The target is an Hpt domain-containing protein from a Gemmatimonadales bacterium.

Target sequence: MTEPESGGPLLDPAAFVRLREWGGDELLRKMIELFIQNTPARMDQIRTGVTDGDADAIERGAHSLKSSCGNLGAEQTRALAQRMETLGEESRLDEARALLPELDTTYDATLRAMIQARDRNVKEKTE

Starting nanobody, numbered sequentially along the chain: QVQLQESGGGLVQAGGSLRLSCAASGNISDFFNVGWYRQAPGKERELVAGIFFLGVIAYADSVKGRFTISRDNAKNTVYLQMNSLKPEDTAVYYCAVTKNIFNVSRGSFAYWGQGTQVTVSS

Predicted structure:
């Protein structure tokens, strides 16, 4: 998948602004760290579900990934996770397998952007 | 559909305490955030306290140290313990469940209770 087809930034800054408004840098930092710590396992659940033909695993993994992405403004990955969740719910395994590379690539870019956001917030705190 | 019912509001003197409850019914599996909001006359609805993804809790600065949000998953109920109440806390208090933090004000991604009045007299 190319960037022009996805459009927009990988991380919507409005989500970070909102989290700072509600609970300051501490809330934002905690939410970013939880994303980094927990979403790799959700993505692995989806990958394994595709490999094993386990529609329930695809649906559950995608549901959890969608939640994490939505709360941190990762709309491109959230939208793909929503599509993957629907495919798992409907047991459309061939379509889930076809979607997986795009989800994988977009998620990987999103995770890298989240790590960069964490590192910026850590540096600001230690000044 | 999701239905939310608040209870526990009322009239209390400044310095007093109230405990609000919000009971949820229906399927809330897609609603990852739950919170208490309030709206005073002539003001916009504002977040008071929320429980977010993975149990992360946040409070508005104006209530930190005085209010505590908690939930009982077995009863599908969320609570707001309000201590050291001030006249400025007077408002209608609403609970809501939302799919994400961006959509709390859009209605289509959130369910809201009917509200419970809290009045703090000086």
């Amino acid at each position: 998948m190319t960037e022009p087809e996805s459009g927009g930034p990988l991380l919507d800054p409005a989500a970070f602004v909102r989290l700072r408004e509600w609970g300051g840098d501490e809330l934002l930092r905690k939410m970013i760290e939880l994303f980094i710590q927990n979403t790799p396992a959700r993505m692995d659940q989806i990958r394994t579900g595709v490999t094993d033909g386990d529609a329930d695993a695809i649906e559950r993994g995608a549901h959890s990934l969608k939640s994490s992405c939505g709360n941190l403004g990762a709309e491109q990955t959230r939208a793909l996770a929503q599509r993957m969740e629907t495919l798992g719910e409907e047991s459309r395994l061939d379509e889930a397998r076809a979607l997986l590379p795009e989800l994988d690539t977009t998620y990987d870019a999103t995770l890298r952007a989240m790590i960069q956001a964490r590192d910026r917030n850590v540096k600001e705190k230690t000044e | 559909q999701v239905q939310l019912q608040e209870s526990g509001g009322g009239l209390v003197q400044a310095g007093g305490s109230l405990r609000l409850s919000c009971a949820a019914s229906g399927n809330i599996s897609d609603f990852f955030n739950v919170g208490w909001y309030r709206q005073a006359p002539g003001k916009e609805r504002e977040l008071v306290a929320g429980i977010f993804f993975l149990g992360v809790i946040a409070y508005a600065d104006s209530v930190k140290g005085r209010f505590t949000i908690s939930r009982d998953n077995a009863k599908n109920t969320v609570y707001l313990q309000m201590n050291s109440l001030k006249p400025e806390d007077t408002a209608v208090y609403y609970c809501a469940v939302t799919k994400n933090i961006f959509n709390v004000s859009r209605g289509s991604f959130a369910y809201w209770g009917q509200g419970t009045q809290v009045t703090v007299s000086s």

Every structure and every effect on binding described here is a computed prediction, and none has been measured.

## Candidate 1: position 32

Within the binder's CDR1, changing phenylalanine 32 to glutamate increases the predicted affinity for the target. Phe32 lies against the target's His63 and Ser67, whereas the glutamate finds no lasting partner and the nanobody settles into a different position. Framework Tyr37 now hydrogen-bonds to the backbone of the target's Trp22, and the binder's Leu47 and Phe52 reach the target's Gly23.

The move costs the binder's Asn33 its hydrogen bond to target Asn71, and Leu54 its contact with target Asn38. It also separates the binder's Asp30 from the like-charged target Glu85. The gain probably comes from this reseating, since the glutamate holds nothing itself. This candidate becomes the baseline.

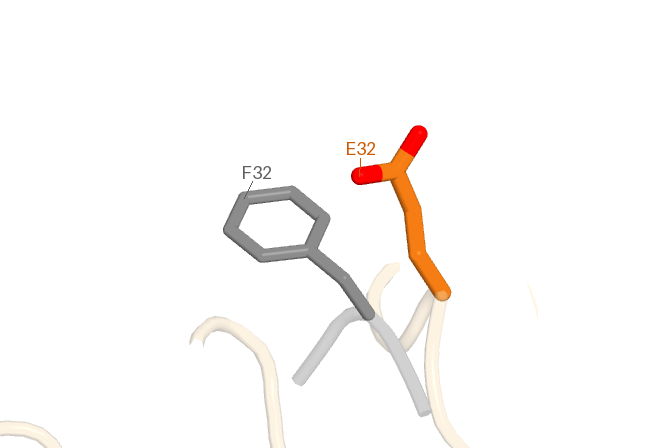
Phenylalanine 32 to glutamate, with the old side chain in gray and the new in orange; target residues, blue in the close-ups, are too distant to appear here. Dashes in these pictures mark polar contacts in a single prediction; the text counts only contacts that most of the models share.

## Candidate 2: position 52

If the binder takes on phenylalanine 52 to isoleucine, in CDR2, its engagement with the target is expected to be impaired. The ring of Phe52 spans the target's Trp22, Gly23 and Leu27, and with isoleucine there is no reliable prediction of how the chains meet. Greasiness alone seems insufficient here, and the patch may need a broad, flat side chain. Phe52 stays.

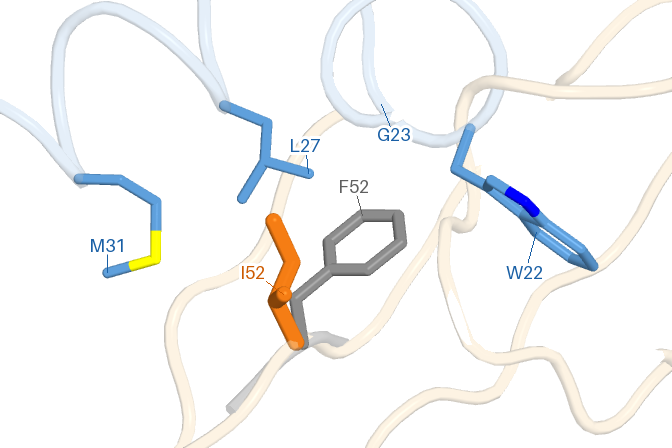
Phenylalanine 52 to isoleucine, overlaid on the baseline complex near target Trp22, Gly23, Leu27 and Met31.

## Candidate 3: position 101

Substituting isoleucine 101 to asparagine in CDR3 makes the binder a poorer predicted partner for the target. Ile101 rests against the target's Arg18 and Trp22 and makes a backbone hydrogen bond to Arg18. Asparagine gives these up and touches target Asn71 instead, while the binder's neighbouring Phe102 leaves target Ala15 and Asn71 for Trp22. A polar amide is probably a poor cover for the indole and the aliphatic stretch of the arginine. The isoleucine is retained.

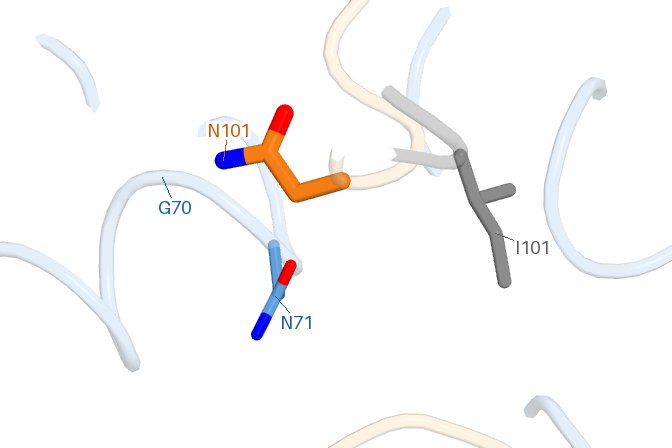
Isoleucine 101 to asparagine, shown with target Gly70 and Asn71.

## Candidate 4: position 57

The isoleucine 57 to histidine mutant should, by prediction, bind about as well as the baseline. This CDR2 residue hydrogen-bonds to the target's Lys30 through its backbone, and histidine keeps that bond, which may be why so different a side chain is tolerated. The binder's Ile101 loses touch with target Arg18 at little apparent cost. The baseline is unchanged.

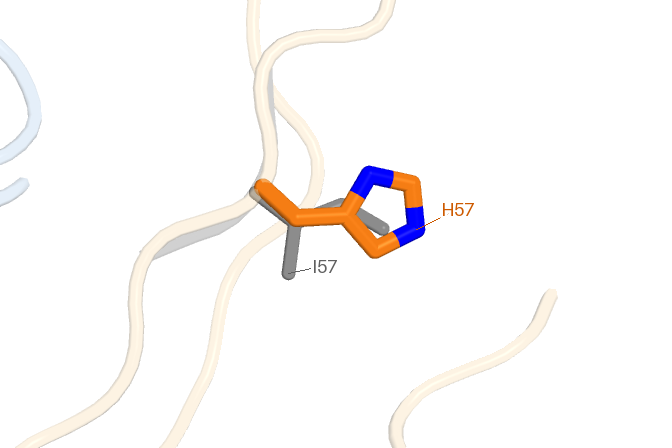
Isoleucine 57 to histidine, with no target residue near enough to draw.

## Candidate 5: position 57

Take isoleucine 57 to leucine next: it makes little difference to predicted binding. The backbone bond to the target's Lys30 survives, and the only loss is a contact between the binder's Phe102 and target Leu19. Leucine has the same bulk as isoleucine, so the exact branching appears unimportant. The substitution is not carried forward.

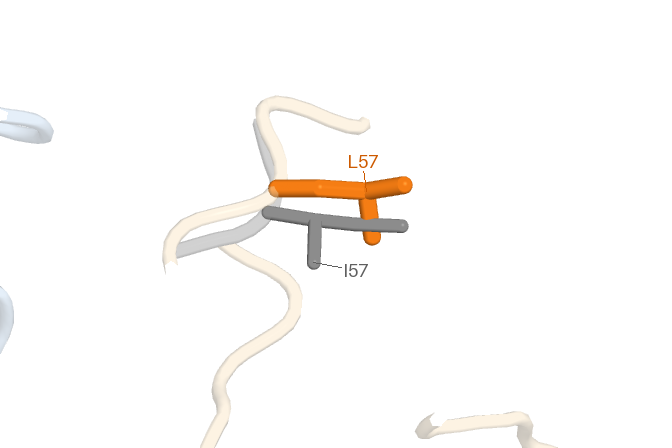
Isoleucine 57 to leucine, with no target residue close enough to appear.

## Candidate 6: position 56

With valine 56 to isoleucine in place in CDR2, the modelled binding is about the same. Valine touches the target's Leu27 and Lys30, and the longer isoleucine extends to Met31 and Leu34 as well. The binder's Asp61 also gains a salt bridge to target Lys125, and Thr98 meets target Trp22. In CDR3, however, Ile101 lets go of target Arg18 and Phe102 of target Ala15. The gains and losses may simply cancel, and Val56 remains.

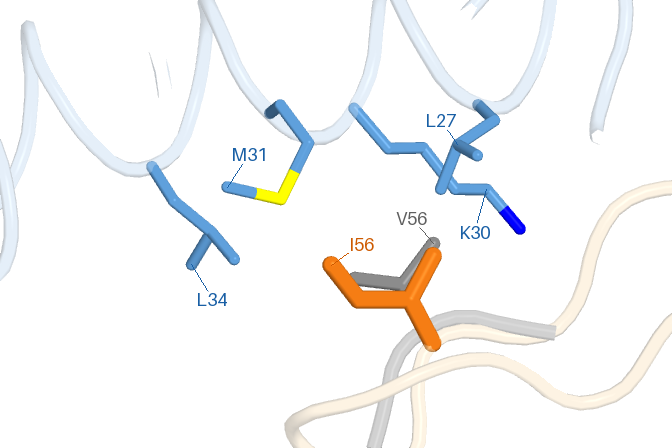
Valine 56 to isoleucine, beside target Leu27, Lys30, Met31 and Leu34.

## Candidate 7: position 57

Changing isoleucine 57 to alanine decreases the binder's computed affinity. The backbone bond to the target's Lys30 disappears and the nanobody moves, pulling Tyr37 off target Trp22 and Leu47 off target Gly23. The binder's Asn33 recovers its bond to target Asn71, and Phe52 and Phe53 meet target Met31 and Leu34 respectively, but this does not compensate.

Since histidine and leucine are tolerated, I suspect that bulk at this position helps hold the binder's backbone where it can reach Lys30. Ile57 is kept.

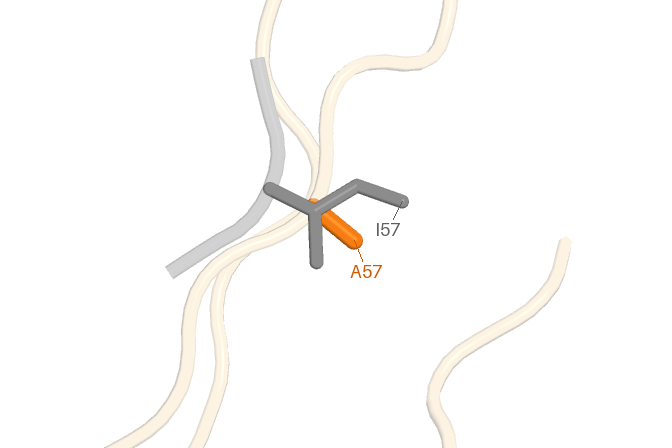
Isoleucine 57 to alanine, with the target too distant to be drawn.

## Candidate 8: position 98

If the binder takes on threonine 98 to isoleucine, at the start of CDR3, its engagement is predicted to be enhanced. The threonine has no persistent contact with the target, whereas isoleucine lies against the target's Trp22. It keeps the beta branch but replaces a hydroxyl with a longer hydrocarbon arm, which plausibly suits the indole.

Further along the loop, the binder's Asn103 gains a backbone hydrogen bond to target Arg18. Val104 takes over target Ala15 from Phe102, which in turn takes over target Met31 from Phe53. Ile98 joins Glu32 in the new baseline.

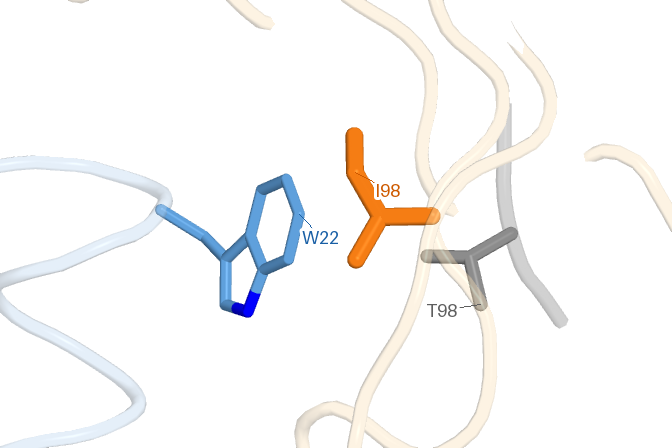
Threonine 98 to isoleucine, next to target Trp22.

## Candidate 9: position 58

Alanine 58 to isoleucine, in CDR2, makes the binder hold the target less well in the prediction. Alanine sits against the target's Glu26 and Leu27. Isoleucine keeps both and adds Lys30, but the binder is displaced. Its Phe53 picks up target Met31, Ser67 and Ser68, while Phe52 loses target Gly23, Val56 loses Leu27 and Ile101 loses Trp22. The larger side chain seems to act as a wedge at a spot where alanine already fits, so Ala58 stays.

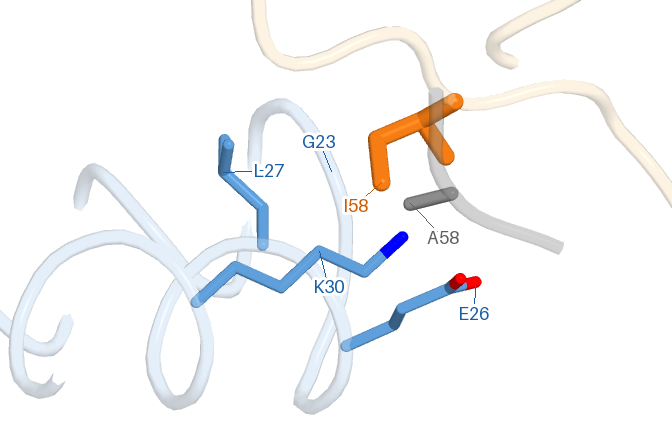
Alanine 58 to isoleucine, among target Gly23, Glu26, Leu27 and Lys30.

## Candidate 10: position 102

The phenylalanine 102 to asparagine mutant is expected to bind more tightly than the baseline. In CDR3, Phe102 touches the target's Leu19, Met31 and Asn71, and asparagine keeps only Asn71. The hydrophobic surface it vacates is taken up by the binder's CDR2, with Phe53 reaching target Leu19 and Met31, and Leu54 also reaching Met31.

My reading is that the two loops compete for one patch, and a smaller, polar residue at 102 lets CDR2 settle onto it. Asn102 is carried into the baseline.

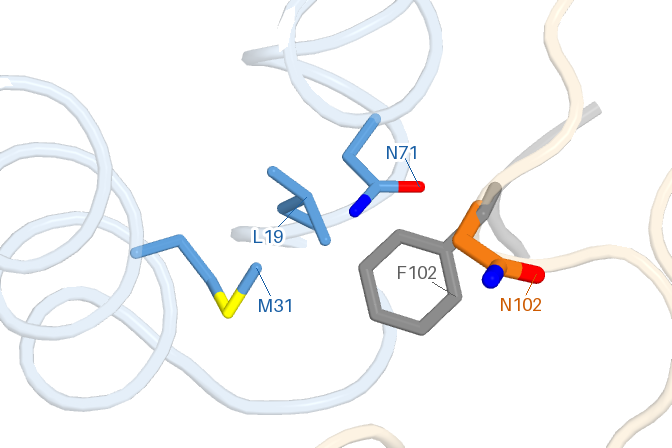
Phenylalanine 102 to asparagine, with target Leu19, Met31 and Asn71.

## Candidate 11: position 56

Now consider valine 56 to proline, which hurts predicted binding badly. Proline keeps the target's Lys30 but trades Leu27 for Met31 and Leu34, and the nanobody repositions. Its Glu32 gains a hydrogen bond to target Ser67, Leu47 meets target Trp22 and Leu54 meets target Leu34. However, Tyr37 loses its bond to the Trp22 backbone, and both Leu47 and Phe52 leave target Gly23.

Isoleucine reaches Met31 and Leu34 without a net penalty, so the likelier problem is proline's constrained backbone and missing amide hydrogen. The baseline keeps valine.

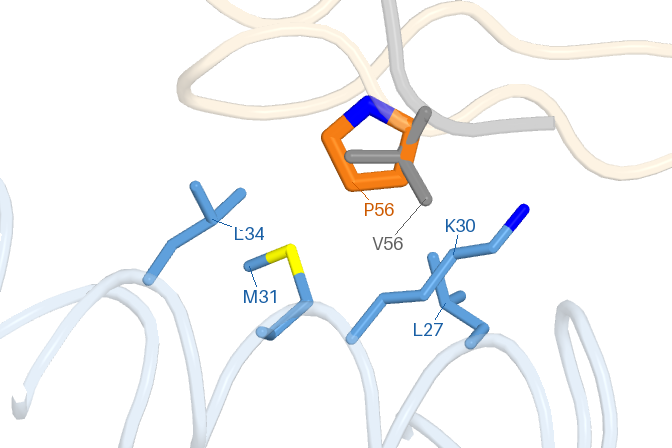
Valine 56 to proline, near target Leu27, Lys30, Met31 and Leu34.

## Candidate 12: position 99

With lysine 99 to leucine in place in CDR3, the computed binding is far worse. Lys99 has no stable contact with the target, yet the leucine variant cannot be placed on it with any confidence. The contacts do not explain this, though the lysine may help shape the loop or keep that part of it facing solvent. Lys99 is retained.

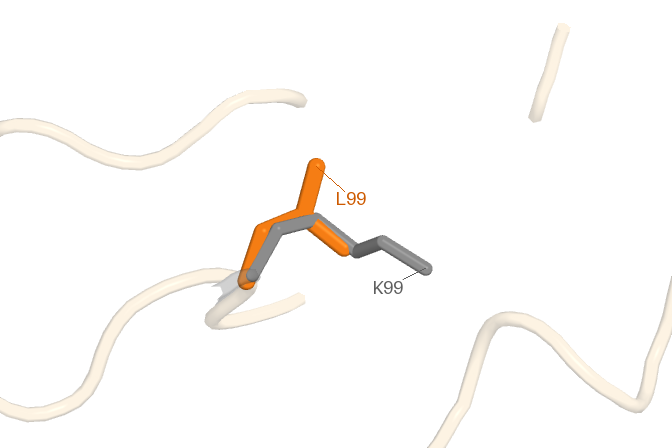
Lysine 99 to leucine, overlaid on the baseline complex, with no target residue near enough to show.

## Candidate 13: position 98

Changing isoleucine 98 to histidine sharply decreases the predicted affinity. Histidine still touches the target's Trp22 and even hydrogen-bonds to it. But the binder's Ser108 loses its own hydrogen bond to Trp22 and its contact with target Arg18, although Val104 now reaches that arginine. The imidazole may be displacing a partner that already serves the tryptophan well. Together with the threonine result, this suggests that the position prefers an aliphatic side chain, and Ile98 stays.

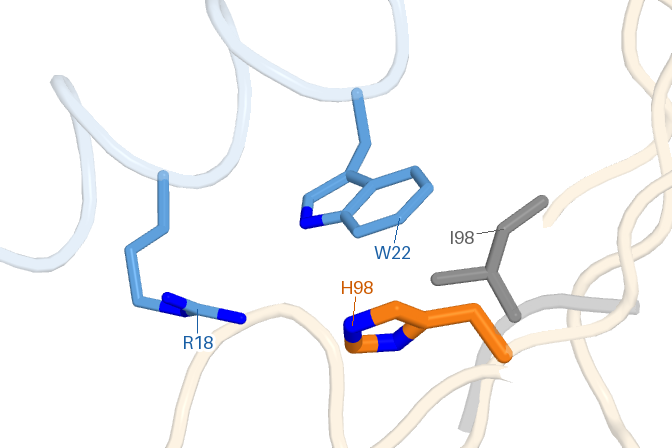
Isoleucine 98 to histidine, beside target Arg18 and Trp22.

## Candidate 14: position 57

If the binder takes on isoleucine 57 to threonine, its modelled engagement is severely impaired. Where Ile57 makes its backbone bond to the target's Lys30, the threonine variant yields no trustworthy arrangement to inspect. Threonine is beta-branched like isoleucine, so branching is not enough. Given that the polar histidine is tolerated, albeit in an earlier baseline, reduced size is the more likely cause. The substitution is dropped.

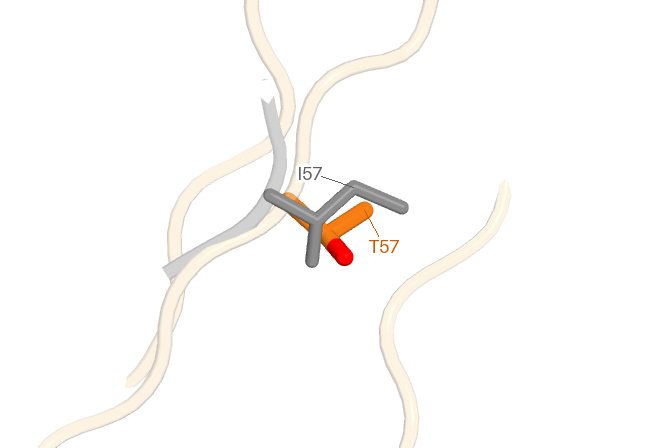
Isoleucine 57 to threonine, overlaid on the baseline complex, with the target out of range.

## Candidate 15: position 57

Isoleucine 57 to glycine makes the predicted binding much weaker. Again the complex is too uncertain to say what becomes of the backbone bond to the target's Lys30. Glycine removes the side chain and frees the backbone, which fits the idea that bulk here steadies this stretch of CDR2. Ile57 remains.

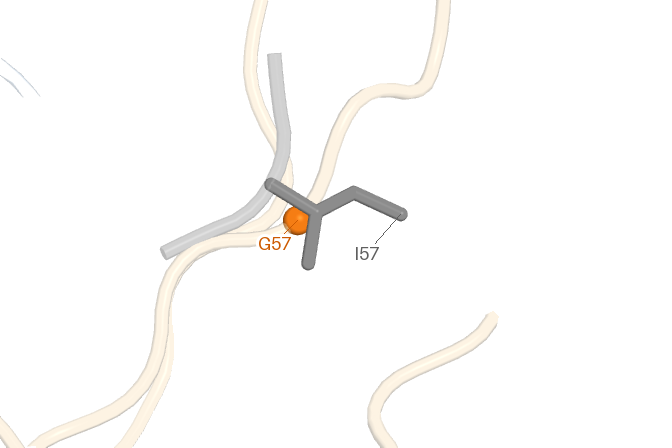
Isoleucine 57 to glycine, overlaid on the baseline complex, with no target residue within drawing distance.

## The resulting design

The best design is candidate 10, which combines phenylalanine 32 to glutamate, threonine 98 to isoleucine and phenylalanine 102 to asparagine. It is predicted to bind far better than the starting nanobody, and its interface is modelled with confidence.

Final sequence: QVQLQESGGGLVQAGGSLRLSCAASGNISDFENVGWYRQAPGKERELVAGIFFLGVIAYADSVKGRFTISRDNAKNTVYLQMNSLKPEDTAVYYCAVIKNINNVSRGSFAYWGQGTQVTVSS

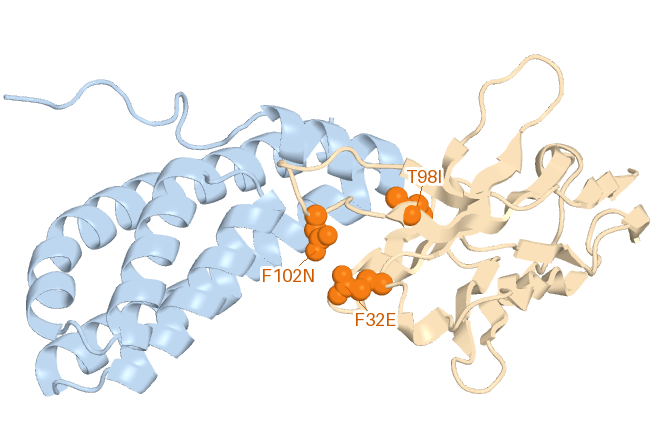
The whole final complex, with the target in pale blue, the binder in pale orange and the substituted side chains as orange spheres.

## What this target wants

The predictions favor a binder that surrounds the target's Trp22. Here that falls to Phe52, Ile98, Ile101 and Ala110, along with framework Tyr37 and Trp112. Tyr37 hydrogen-bonds to the tryptophan's backbone and Ser108 supplies another hydrogen bond to the same residue. The preferred side chains are an aromatic ring at binder position 52 and aliphatic ones at 98 and 101.

Next to this, the target's Leu19, Leu27 and Met31 offer a hydrophobic surface to CDR2. The binder's Phe53 and Leu54 cover Met31 when position 102 is a modest asparagine. Position 56 accepts valine or isoleucine, 58 does better with a small side chain, and 57 appears to need bulk behind its backbone bond to target Lys30. At the edge, the binder's Asp61 and Lys64 form salt bridges with target Lys125 and Glu26 respectively, though each also lies near a like charge and neither is varied here. In CDR1, glutamate at 32 is favored over a phenylalanine that leans on target His63 and Ser67.

The predictions argue against proline at binder position 56, small residues at 57, isoleucine at 52 or 58, histidine at 98, asparagine at 101 and leucine in place of Lys99. They also discourage adding a local contact at the expense of the grip around the target's Trp22 and Gly23.